# Shaping a minibinder for the MADS domain protein GGM10

A tyrosine on a strand of the target sits beside a lysine and near a helix rich in small and positively charged side chains. This site belongs to GGM10, a putative MADS domain transcription factor from Acrogymnospermae, and a 64-residue minibinder meets it mainly with its second and third helices.

Target sequence: MGRGKIEIKKIENSVHRQVTFCKRRGGLMKKAYELSVLCDAEVALIIFSSRGKLYELATSNKSMMSTLERYQRSSATGKQLNLYPGSSNEKLDLEVKFLRNQVEQLKATNRYLMGEELATMSLDELNELEAQLQKGINQVRAKKTDLMLEEIKALQNKEHILRMSNIMLQGKLDECTNCKDSRFHGFITTSSTSHAPAYTCGFNLNNQSLSSTIEM

Starting binder: SVKGMKRMARRMIREAQKQHPGDPLMMMTARMLKEMVDDLADDAPWAPEMLEDIQEILRIMRNM

All structures and binding outcomes here are computed, and none is measured. Each mutant is compared with the parent, the best design up to that point. Replacements are always in the binder.

## 1. E35→G

Binder E35, on helix 2, has no lasting contact with the target. What does E35→G do?

Result: The prediction is essentially unchanged, and the parent stays. Glycine makes no lasting contact either, so this side chain probably contributes little.

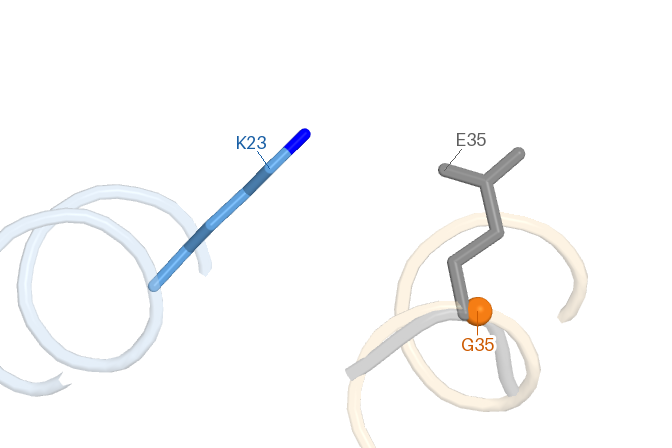
E35→G near target K23, with the old side chain in gray, the new one in orange and target residues in blue. These views use one predicted model apiece and draw its polar contacts as dashes; some don't hold up in repeat predictions, and the text doesn't count them.

## 2. D53→E

Binder D53, on helix 3, forms salt bridges with target R25 and K53 and lies against Y55, to which it hydrogen-bonds. How does D53→E fare?

Result: The calculation disfavors it. Glutamate keeps the bonds to target R25 and Y55 and touches C22, but loses the K53 bridge and the packing against Y55. The charge is the same, so the extra methylene probably spoils the fit.

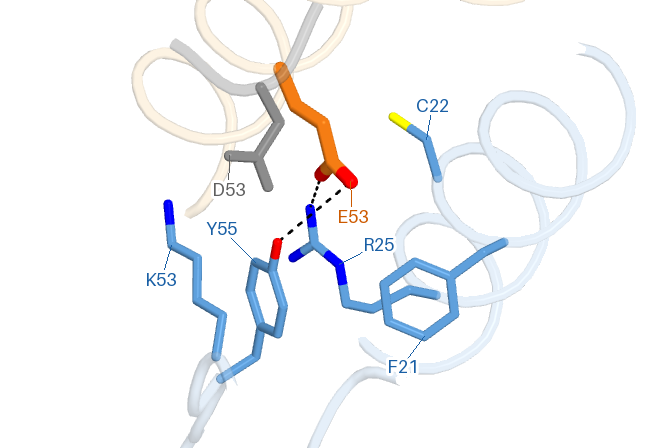
D53→E among target F21, C22, R25, K53 and Y55.

## 3. L33→V

Binder L33, on helix 2, rests against target V19. What follows from L33→V?

Result: The mutant comes out level in the prediction and is not kept. Valine still reaches target V19, suggesting that either hydrophobic residue can cover it. Elsewhere, binder E35 pairs with target K23 and binder M50 meets C22, with no net benefit.

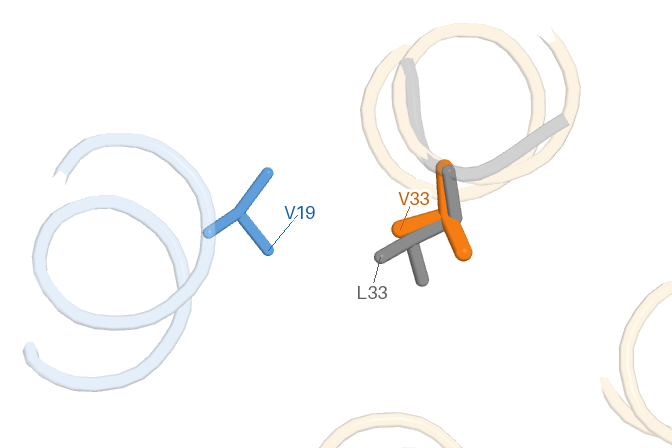
L33→V beside target V19.

## 4. M36→L

Binder M36, on helix 2, lies across target C22 and K23. What is the effect of M36→L?

Result: Predicted affinity decreases. Leucine touches the same residues, so the contacts do not explain the loss. Unbranched, flexible methionine may simply fit this surface better.

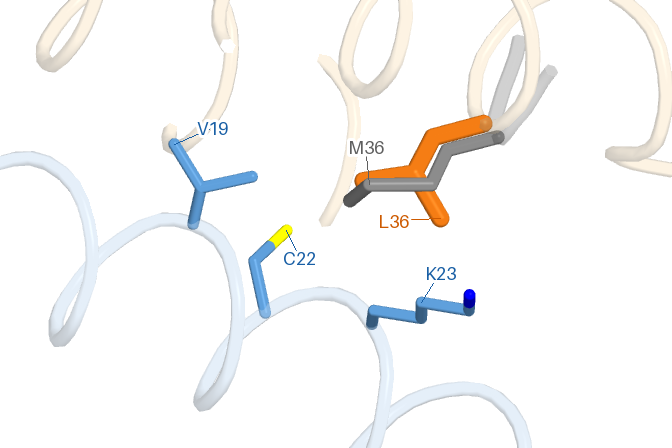
M36→L with target V19, C22 and K23.

## 5. T29→S

Binder T29, on helix 2, only grazes target V15 and V19. How does T29→S compare?

Result: It comes out ahead in the prediction and becomes the parent. Serine brushes target V15, H16 and V19, while binder M26 and M61 now reach V15 and binder M32 reaches H16. Losing threonine's methyl group may let the surrounding side chains settle against the target.

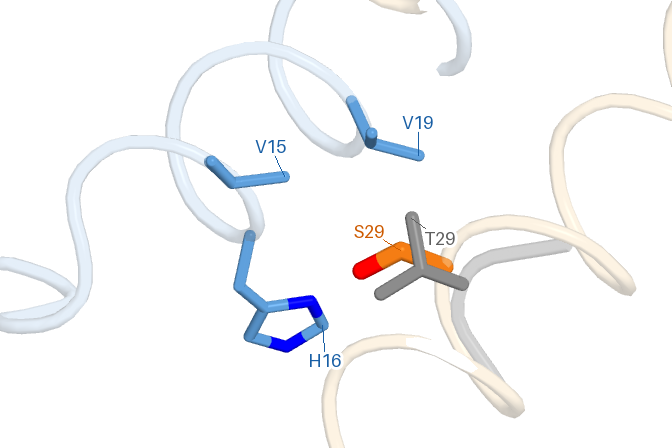
T29→S near target V15, H16 and V19.

## 6. S29→N/A30→L

Binder S29 lightly touches target V15, H16 and V19, and its neighbor A30 has no regular target contact. What happens with S29→N/A30→L?

Result: The calculation favors the pair, and both replacements are carried forward. Asparagine hydrogen-bonds to target H16 and sits against H16 and V19, though binder M26 leaves V15. The new leucine stays off the target. The hydrogen bond is a plausible source of the gain, but leucine could help by supporting the helix, and neither is tested alone.

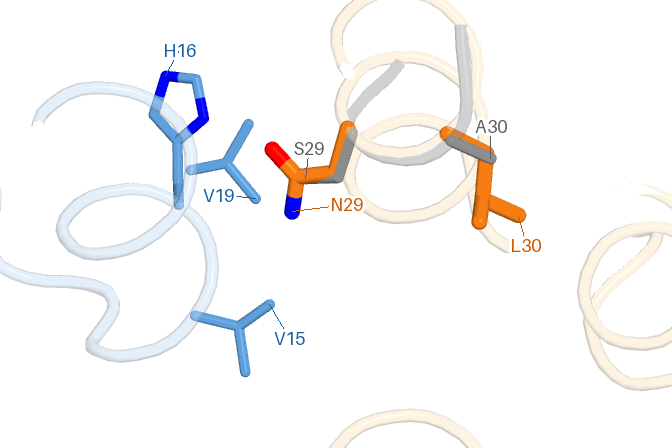
S29→N/A30→L with target V15, H16 and V19, the old binder laid onto the new pose.

## 7. M36→D/W46→Y

Binder M36 covers target C22 and K23, while W46, on helix 3, lies against target M29, K30 and Y33. Where does M36→D/W46→Y lead?

Result: The mutant is predicted to destabilize the complex greatly. Aspartate forms a salt bridge with target K23 but loses C22, and tyrosine keeps tryptophan's partners. Both replacements shrink the nonpolar surface, and either could be responsible.

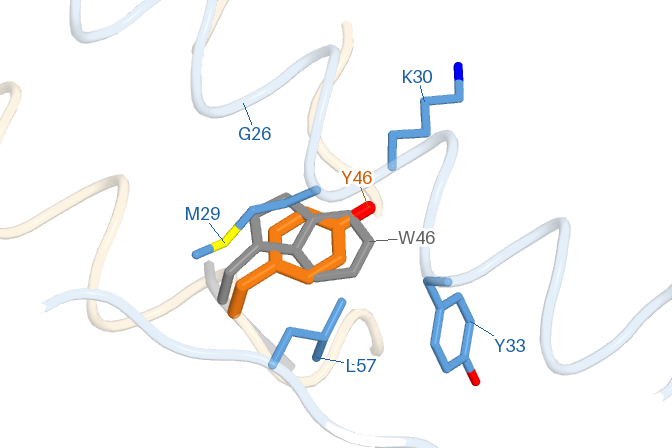
W46→Y with target G26, M29, K30, Y33 and L57.

## 8. P45→W

Binder P45, in the loop before helix 3, just skims target Y33. What does P45→W bring?

Result: It falls behind in the prediction. The new tryptophan lies against target Y33 and L57, but binder W46 loses target M29. The bulky ring may displace its neighbor, or the loop may miss proline's rigidity.

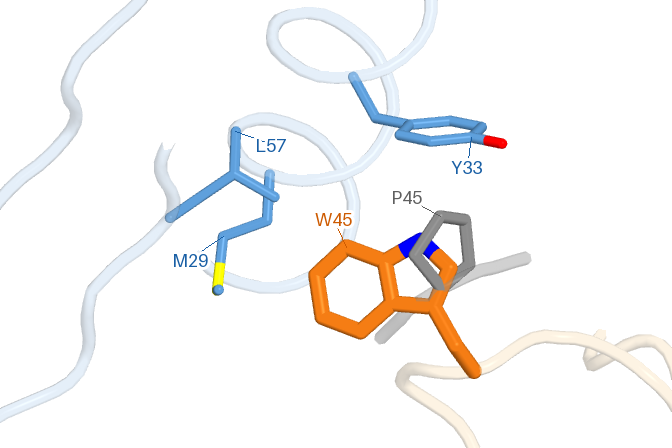
P45→W with target M29, Y33 and L57.

## 9. L33→K/E49→M

Binder L33 contacts target V19, and E49, on helix 3, leans on target Y55. How does the complex respond to L33→K/E49→M?

Result: The calculation strongly disfavors the mutant and finds no reliable binding arrangement, so new contacts cannot be assigned. Placing a charge against target V19 could be costly, as could removing an acid from a positive surface. The two effects cannot be separated.

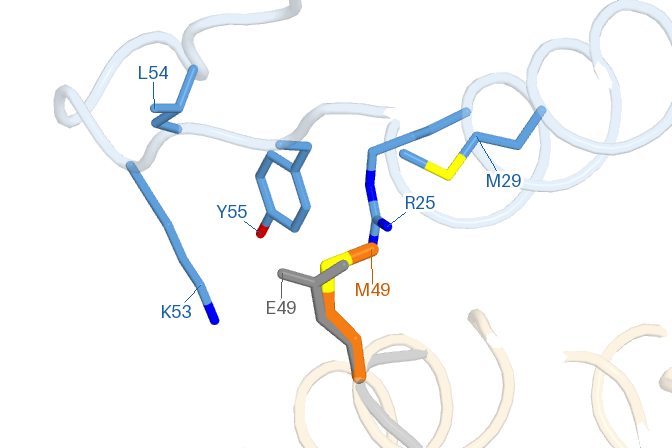
E49→M with target R25, M29, K53, L54 and Y55, the mutant laid onto the parent's pose.

## 10. I57→E

Binder I57, on helix 3, nestles against target Q18 and V19. What comes of I57→E?

Result: Predicted affinity decreases sharply. Glutamate hydrogen-bonds to target Q18 and forms a salt bridge with R51, but gives up V19, and binder M50 loses C22. The polar bonds apparently cannot make up for the lost hydrophobic packing.

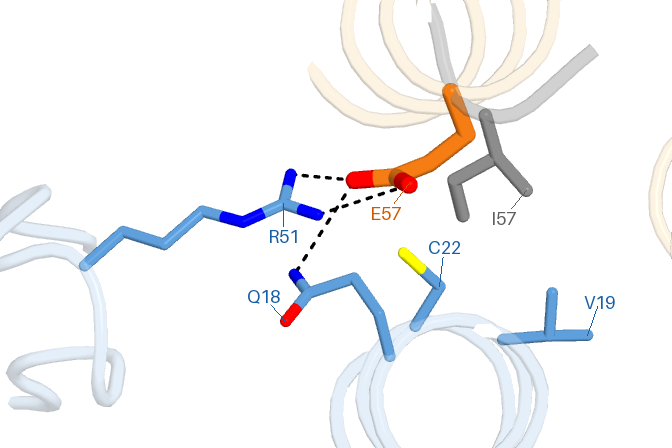
I57→E with target Q18, V19, C22 and R51.

## 11. N29→Q/I57→T

Binder N29 hydrogen-bonds to target H16 and touches V19, while I57 meets target Q18 and V19. How is N29→Q/I57→T judged?

Result: It comes out far behind in the prediction. Glutamine loses the hydrogen bond and only brushes target N13, V15, H16 and V19. Threonine keeps Q18 but loses V19. Binder L25 and M28 also leave H16, and L25 leaves N13. This end of the interface seems to loosen, though neither replacement can be singled out.

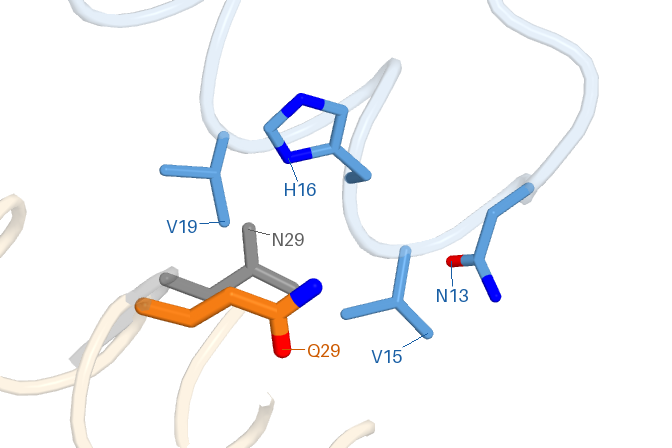
N29→Q with target N13, V15, H16 and V19.

## 12. D53→Y

Binder D53 links target R25, K53 and Y55. What is the outcome of D53→Y?

Result: A large decrease in affinity is predicted. Tyrosine lies against target F21, C22 and Y55, but aspartate's salt bridges and hydrogen bond vanish, and binder M50 leaves target G26. A new bridge from binder E49 to target R25 does not rescue it. Together with the glutamate mutant, this suggests that both charge and short length matter here.

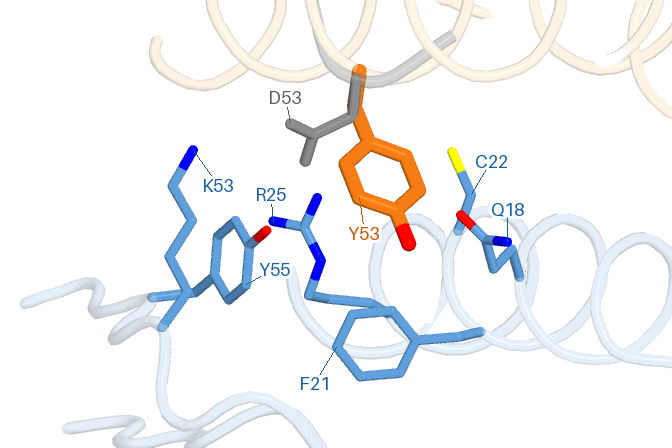
D53→Y among target Q18, F21, C22, R25, K53 and Y55.

## 13. L25→M/I60→V

Binder L25, on helix 2, contacts target N13 and H16, and I60, on helix 3, grazes V15 and Q18. What does L25→M/I60→V do?

Result: The calculation sees little difference, and the parent is retained. Methionine keeps target H16 but not N13, while valine makes no lasting contact. These peripheral positions seem to tolerate modest hydrophobic changes.

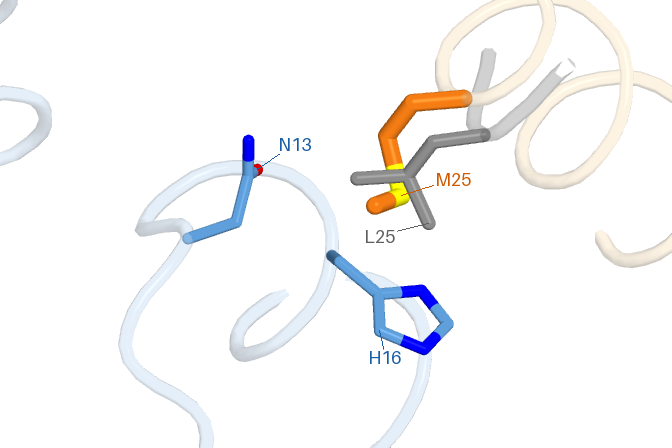
L25→M beside target N13 and H16.

## 14. L33→E/M36→E

Binder L33 and M36 together cover target V19, C22 and K23. How does L33→E/M36→E fare?

Result: The pair is heavily disfavored by the calculation, which cannot place the binder with confidence. Although target K23 offers a positive charge, burying acids against V19 and C22 would probably cost too much. The share of each replacement is unknown.

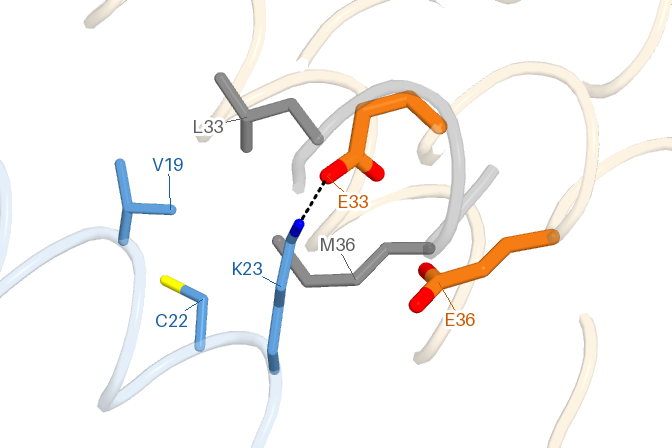
L33→E/M36→E with target V19, C22 and K23.

## 15. N29→Y/M32→Y

Binder N29 and M32, both on helix 2, contact target H16 and V19, with N29 hydrogen-bonded to H16. What follows from N29→Y/M32→Y?

Result: The mutant is predicted to destabilize the complex severely. Binder Y29 hydrogen-bonds to target N13 instead and touches V15 and H16, while Y32 keeps only V19. Binder L25 and M28 lose H16, and L25 loses N13. One or both rings may be too bulky for the helices to sit close.

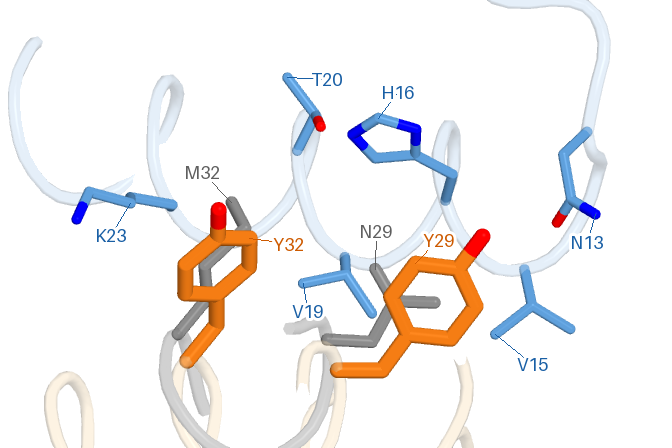
N29→Y/M32→Y with target N13, V15, H16, V19, T20 and K23.

## Which design comes out best?

The best is mutant 6, which differs from the start by T29→N/A30→L. It comes out far ahead of the starting binder in the prediction, and its interface is modelled with confidence.

Final binder: SVKGMKRMARRMIREAQKQHPGDPLMMMNLRMLKEMVDDLADDAPWAPEMLEDIQEILRIMRNM

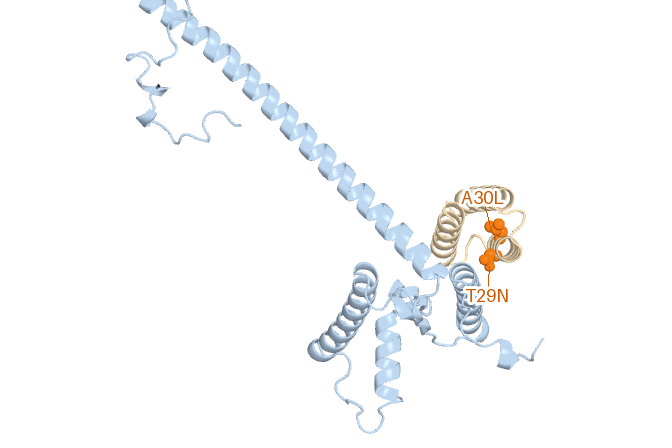
The final complex, with the target in pale blue, the binder in pale orange and the side chains that differ from the start as orange spheres.

## What does this target want from a binder?

The predictions favor a short acid at binder position 53, where aspartate engages target R25, K53 and Y55 together. Along the target helix they favor hydrophobic cover: isoleucine at binder 57 against Q18 and V19, leucine or valine at 33 against V19, and methionine at 36 across C22 and K23. Binder W46 covers target M29, K30 and Y33 in the best design, although its own contribution is not isolated.

Near target H16, the predictions favor a compact polar residue at binder 29. Serine comes out ahead of threonine, and asparagine accompanied by leucine at 30 does better still. Binder positions 25, 35 and 60 appear tolerant of the changes tried.

The calculation disfavors mutants that put charges at binder 33, 36 or 57, larger side chains at 53, or tryptophan at 45. Glutamine and tyrosine at 29 also appear in disfavored mutants, though only alongside other replacements. A new salt bridge is no guarantee of better predicted binding when it comes at the expense of close hydrophobic packing.